# An antibody Fv against a Bacillaceae N-acetyltransferase

The binder covered a surface of the N-acetyltransferase made of strands, their adjoining loops and the edges of nearby helices. Acidic residues lined one side, while glycine, valine, proline and alanine formed a less polar patch beside them.

Target sequence: MSFQISEEAGRFVAKDEDGLEVGEVTFTRNGDKVLVINHTGVDPAYRGHGIAGELVRHVAEKAKNEGLKIDPVCTYAKKELETDPKYSGILKN

Starting binder: VH: EVQLVQSGAEVKKPGASVKVSCKASGYKITSSTIHWVRQAPGQGLEWIGGIYPHRGETFYRRKFQGRVTMTADTSTSTVYMELSSLRSEDTAVYYCARDIWRPEEDSSYWGQGTLVTVSS VL: DVQVTQSPSSLSASVGDRVTITCRSSQSNEEFDGGADLSWYLHKPGKAPQLLIYEADIRASGVPDRFSGSGSGTDFTLTISSLQPEDFATYYCQQMHEIFITFGQGTKVEIK

Predicted starting complex, target first:
């Protein structure tokens, strides 16, 4: 399964080889220091291929590069960011 | 606005087939799976199967395997469900419904339903 | 195959009551990429099912905030914080595993 992830205004989007959007993670800035993740979603036909995890990883990299903490309103992102040690220190307190 | 509009009610004899259509507007049918769900009188909702037109994939509940065929015509934005060898217990309202994975999409996710009556 | 069991099968309640319906699946939703694939529907005779909650806890567009969903893994809950006259209906949970769908048997909410 091949897909590419790119940033658009307020989201990262995953697209398949034909350019079909198959996943997204949406976010907004809250002030200068916080990136709020609102929703993480993957087309059910493309689930089981790690797309949601990669989308969240891209948001985490963006937050790190821009000096932001993450407020994961989205349940999936919250669980992912809370439980994986590679995201230590990224959450807003 | 997303809409799913189904064909009209049908009356069939046992042993016949029925083909129900579901015409989509407001989105590309290649972008998500369309499911078919039925409700027989006095019963709960029952999933029949689905079609993902982008890959031409169909998925059928085992109970219906061999009796159901789902197809899509992307040029008319329409999916079809054909159920063969009809029995009286196939009398039900049949719905098409679309998958949802984005919160900002339209709330209109189900067709209006198609009554299929199988009687001798 | 995934099996989904709702509890209770029916209940009687008054306008203003807090109503809780539970849904247990035979397979954990945490195996699904993209979050929990569990939805809640309201269904009235003669109408299409109305989506209330998807991905376990997201209200669908236009759904009043008295409806909320919670849960993870195999156990999920729909809560109606203050029952209204239009809420007397049959409620279904729906689990999707990949693209395969299973509905619970339904919970009929009746006026006391």

All structures and binding outcomes here were computed, and none was measured. HC and LC mark the binder's heavy and light chains, each numbered sequentially. The parent sequence means the best design at that point.

## HC E57K

HC Glu57, in CDR-H2, had no steady contact with the target. With E57K, the binder's predicted hold loosened. The variant could not be placed with confidence, so contacts did not explain the cost of reversing this charge.

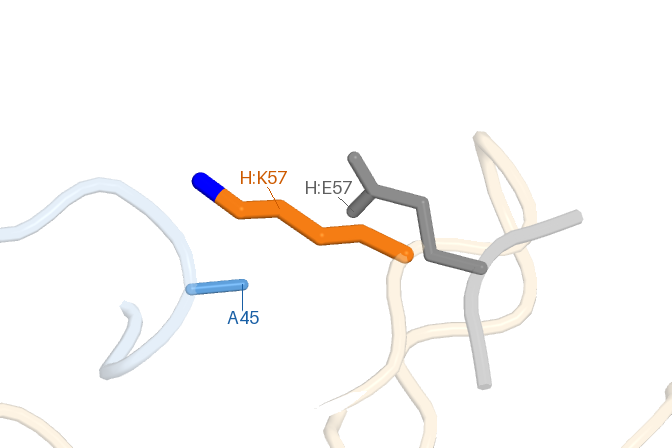
HC E57K near target Ala45, with the old side chain gray, the new one orange and the target blue. Dashes in these pictures mark polar contacts in a single prediction; a bond that most other predictions lack is treated as absent in the text.

## HC W101N and LC D57L

HC Trp101, in CDR-H3, lay across target Glu21 to Gly23 and Gly41 to Pro44. LC Asp57, in CDR-L2, hydrogen-bonded to target Thr75. The computed outcome of replacing both was a steep decline in binding. No reliable pose emerged. Losing the broad ring, the hydrogen bond or both could have been responsible.

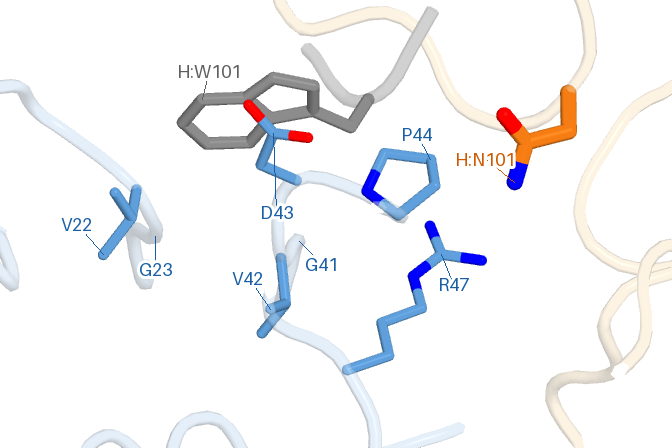
HC W101N overlaid on the parent pose, with target Val22, Gly23 and Gly41 to Pro44.

## HC P103E

HC Pro103, in CDR-H3, rested against target His39 on a strand. P103E left predicted binding about unchanged and was not kept. The glutamate touched target His39 and Thr26, hydrogen-bonded to Thr26 and made a backbone hydrogen bond to Glu24. Elsewhere, LC Glu55 gained packing against target His39, while LC Ile99 left target Pro44. The new bonds may only have repaid the cost of bringing a carboxylate to an acidic surface.

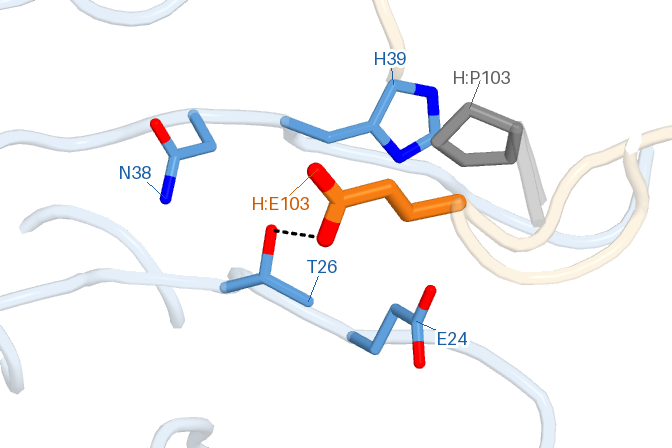
HC P103E with target Glu24, Thr26, Asn38 and His39.

## HC W101M

This substitution changed only HC Trp101, which spanned the target strands around Gly23 and Gly41. Modelling indicated severely impaired binding and gave no trustworthy placement. Methionine is hydrophobic, but its narrow, flexible chain probably could not replace a flat indole over the backbone that glycines leave exposed.

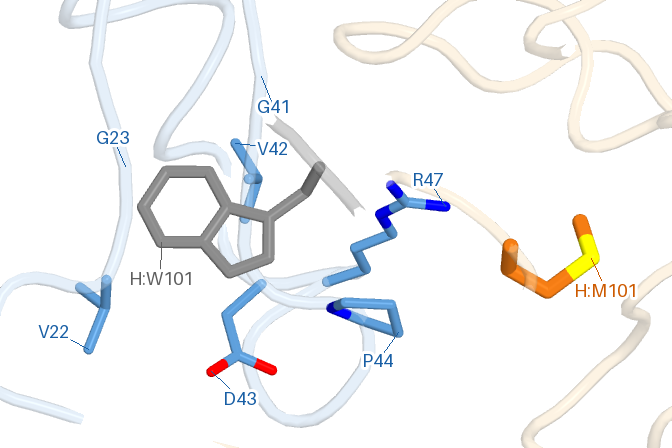
HC W101M overlaid on the parent pose, with target Val22, Gly23 and Gly41 to Pro44.

## HC T33L

HC Thr33, in CDR-H1, only grazed target Ala45. T33L was predicted to benefit binding, and it entered the parent sequence.

The leucine itself merely brushed target Pro44. However, HC Tyr52 gained packing against target Leu20 and Asp43, and HC Arg55 formed a salt bridge with target Asp18. HC Asp99 and HC Glu104 also no longer sat close to the like charges of target Asp43 and Glu24, respectively. The larger nonpolar side chain may have helped indirectly, by adjusting how neighboring loops sat.

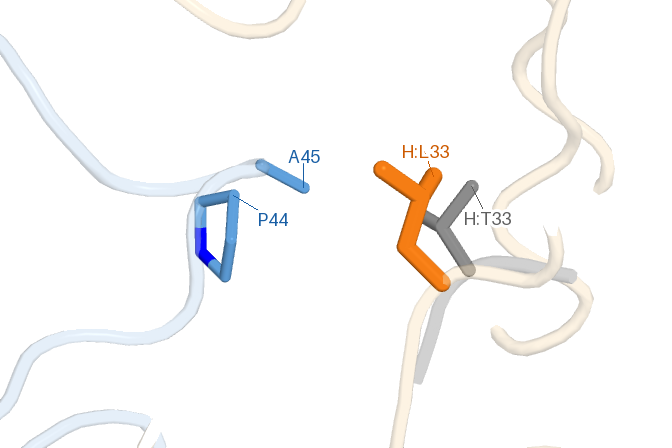
HC T33L with target Pro44 and Ala45.

## LC E31I and LC I99F

LC Glu31, in CDR-L1, had no persistent target partner, while LC Ile99, in CDR-L3, now leaned on target Ala45. In the predictions, this variant fell far short of the parent sequence. Its pose was uncertain. Phenylalanine may have crowded the target loop, or losing the glutamate may have disturbed CDR-L1.

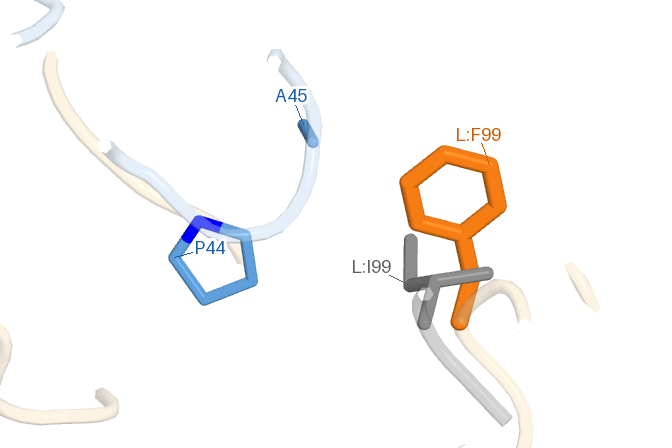
LC I99F with target Pro44 and Ala45.

## HC R55K

HC Arg55, in CDR-H2, formed salt bridges with Asp16 and Asp18 in the target's acidic loop. With R55K, the modelled hold stayed about the same, and arginine was retained. Lysine paired with target Glu17 instead. LC Phe32 gained contact with target Arg47, while packing lapsed between HC Tyr52 and target Leu20 and between LC Glu55 and target His39. The run of carboxylates apparently offered either cation a partner.

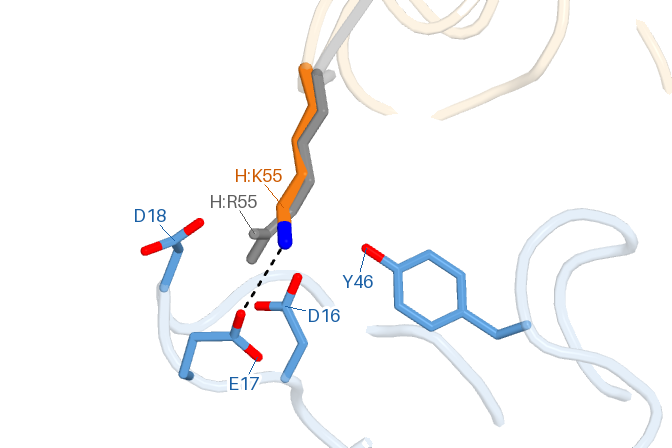
HC R55K with target Asp16, Glu17, Asp18 and Tyr46.

## HC D99F

HC Asp99, in CDR-H3, sat against target Pro44. The computed result of D99F was improved binding, and it was carried forward alongside HC T33L.

Phenylalanine made no steady target contact. HC Trp101 lost its contact with target Glu21, and HC Glu104 again approached target Glu24, so the contacts did not explain the gain. Removing a negative charge near an acidic target, or better supporting CDR-H3, might have contributed.

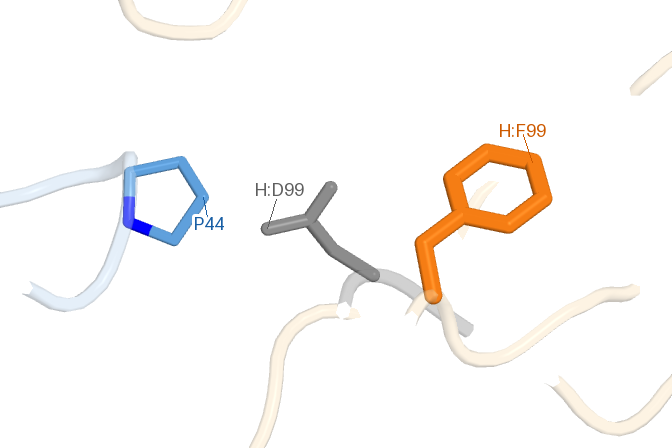
HC D99F with target Pro44.

## HC R102K and LC D37S

HC Arg102, in CDR-H3, bridged target Glu21 and Glu24 while lying near the like charge of target Arg11. LC Asp37, in CDR-L1, formed a salt bridge with target Arg47. Together, the substitutions greatly weakened predicted binding.

Lysine kept the Glu21 bridge and stayed near Arg11, but touched Glu24 without bridging it. Serine offered Arg47 only a hydrogen bond, and HC Tyr52 lost contact with target Ala45. Reduced charge pairing was a plausible cause, although neither substitution was tested alone.

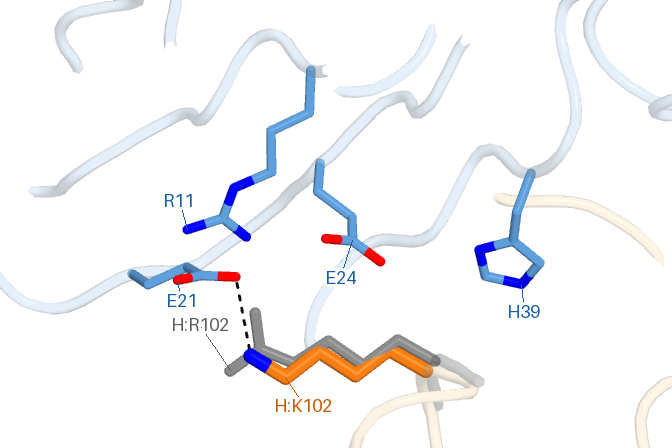
HC R102K with target Arg11, Glu21, Glu24 and His39.

## HC E104Y

HC Glu104, in CDR-H3, lay close to the like charge of target Glu24. For E104Y, the model returned strongly impaired binding. No dependable arrangement was found, leaving the cause unclear. The glutamate may have supported the loop's shape, or tyrosine may have been too bulky.

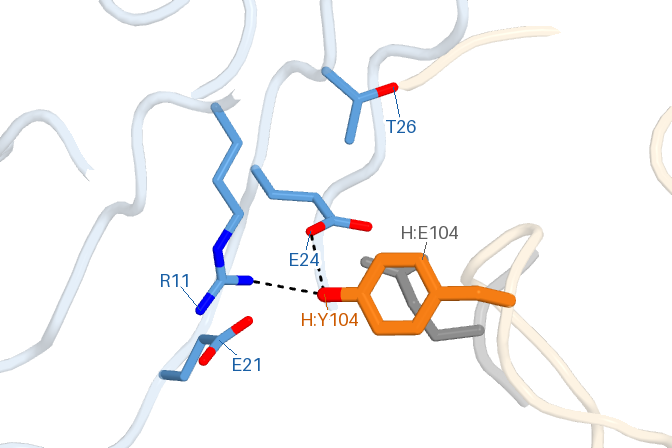
HC E104Y with target Arg11, Glu21, Glu24 and Thr26.

## HC W101K

HC Trp101 still covered target Val22, Gly23 and Gly41 to Pro44. Relative to the parent sequence, W101K was predicted to be highly detrimental. The lysine variant had no convincing pose. Despite the acidic residues nearby, a positive charge apparently could not compensate for the missing aromatic face.

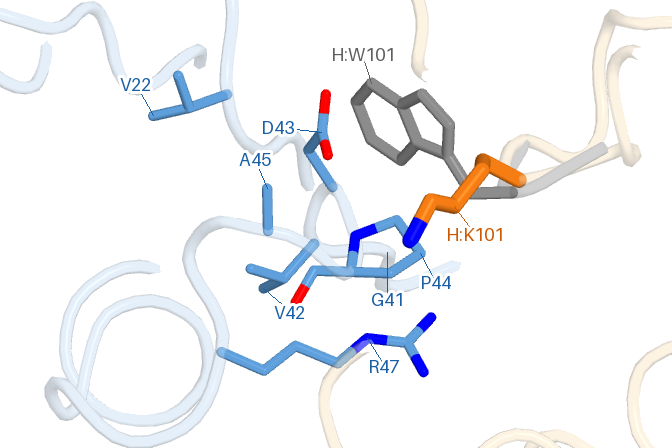
HC W101K overlaid on the parent pose, with target Val22, Gly41 to Ala45 and Arg47.

## HC S31N and LC D33R

HC Ser31, in CDR-H1, lightly touched target Leu20 and Asp43. LC Asp33, in CDR-L1, nestled against target Ala52 near the start of a helix. This variant greatly underperformed the parent sequence in modelled binding.

Asparagine packed against target Leu20, while arginine only skimmed target Tyr76. Helix starts often favor negative charge, and LC Asp33 had hydrogen-bonded to the backbone there in the starting design. The charge reversal was therefore a reasonable suspect, though its effect was not isolated.

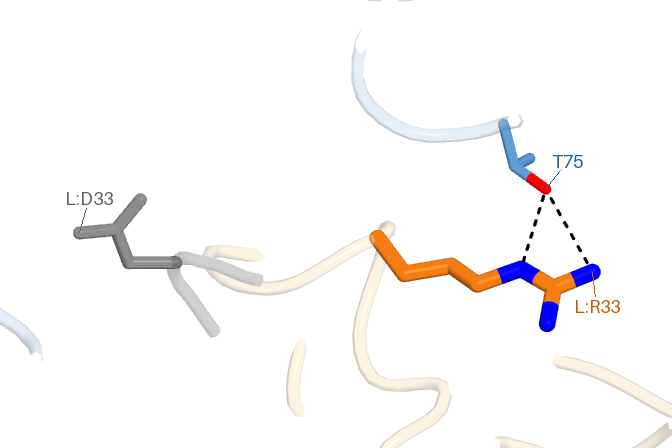
LC D33R with target Thr75, the parent binder overlaid on the variant's pose.

## HC E57K and LC G34M

HC Glu57 still lacked a steady partner, and LC Gly34, in CDR-L1, made only glancing contact with target Thr40, Ala52 and Tyr76. With both substitutions, the predicted hold tightened, and both joined the parent sequence.

Methionine packed against target Thr40, Gly41, Val42 and Arg47, plausibly filling space that glycine had left empty. Lysine found no lasting contact. Since E57K alone had fared worse, methionine was the likelier contributor, but that earlier test used a different parent and G34M was never tried alone.

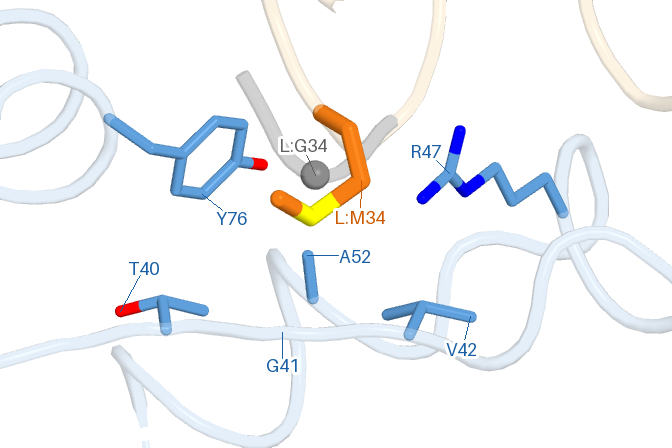
LC G34M with target Thr40 to Val42, Arg47, Ala52 and Tyr76.

## HC P103G and LC E98G

HC Pro103 lay against target His39, while LC Glu98, in CDR-L3, had no regular target contact. The predicted outcome was a sharp decline in binding.

HC Gly103 scarcely reached target His39, and LC Gly98 just brushed target Pro44. HC Glu104 was no longer close to target Glu24, which did not rescue the variant. The glycines may have cost packing and made the loops too flexible. Glutamate had earlier been tolerated at HC 103, so proline itself did not seem essential.

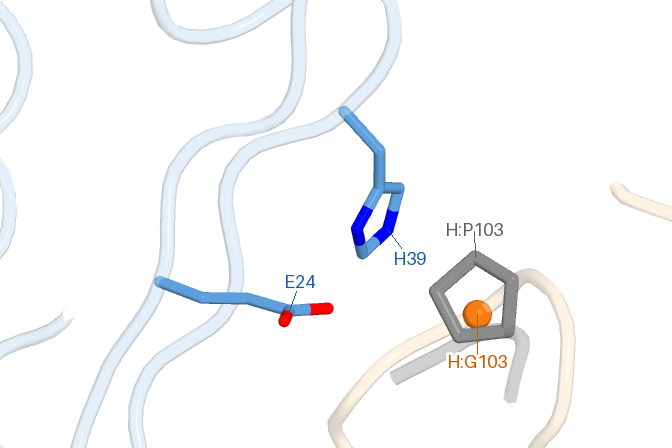
HC P103G with target Glu24 and His39.

## HC K28T and LC D37Y

HC Lys28, in CDR-H1, made no sustained target contact, whereas LC Asp37 paired with target Arg47. The substitutions weakened predicted binding and were not kept. Threonine also lacked a partner, and tyrosine packed against Arg47 in place of the salt bridge. That packing may have been a poor exchange for charge pairing, although a contribution from K28T could not be excluded.

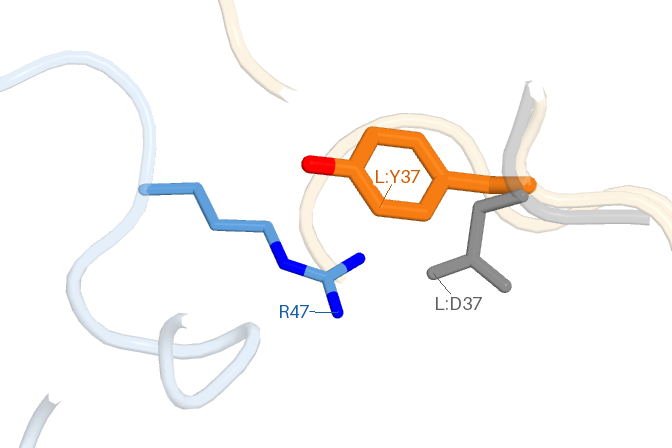
LC D37Y with target Arg47.

## The resulting design

The best design carried HC T33L, HC E57K, HC D99F and LC G34M. Its predicted binding was far better than that of the starting design, with moderate confidence in the modelled interface.

Final binder: VH: EVQLVQSGAEVKKPGASVKVSCKASGYKITSSLIHWVRQAPGQGLEWIGGIYPHRGKTFYRRKFQGRVTMTADTSTSTVYMELSSLRSEDTAVYYCARFIWRPEEDSSYWGQGTLVTVSS VL: DVQVTQSPSSLSASVGDRVTITCRSSQSNEEFDMGADLSWYLHKPGKAPQLLIYEADIRASGVPDRFSGSGSGTDFTLTISSLQPEDFATYYCQQMHEIFITFGQGTKVEIK

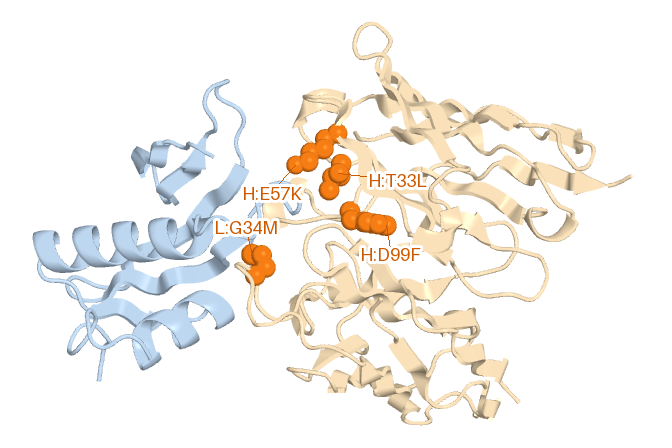
The whole final complex, with the target pale blue, the binder pale orange and the substituted side chains as orange spheres.

## What this target wanted from a binder

The predictions most clearly favored tryptophan at HC 101, spread over the target's glycine-bearing strands and Pro44. Around it, the best design placed HC Leu33, HC Tyr52, LC Met96 and LC Ile99 against the target's Pro44 and Ala45 loop, with LC Met34 along target Thr40 to Val42. Phenylalanine was preferred to aspartate at HC 99, for reasons the contacts did not reveal.

At the edges, the predictions appeared to favor complementary charges: arginine or lysine at HC 55 for the acidic loop, HC Arg102 for target Glu21 and Glu24, and LC Asp37 for target Arg47. HC 103 accepted proline or glutamate, both of which reached target His39.

The predictions argued against methionine or lysine at HC 101 and tyrosine at HC 104. More tentatively, because the evidence came from paired substitutions, they also disfavored asparagine at HC 101, arginine at LC 33, phenylalanine at LC 99, loss of the LC Asp37 salt bridge, and glycines at HC 103 and LC 98.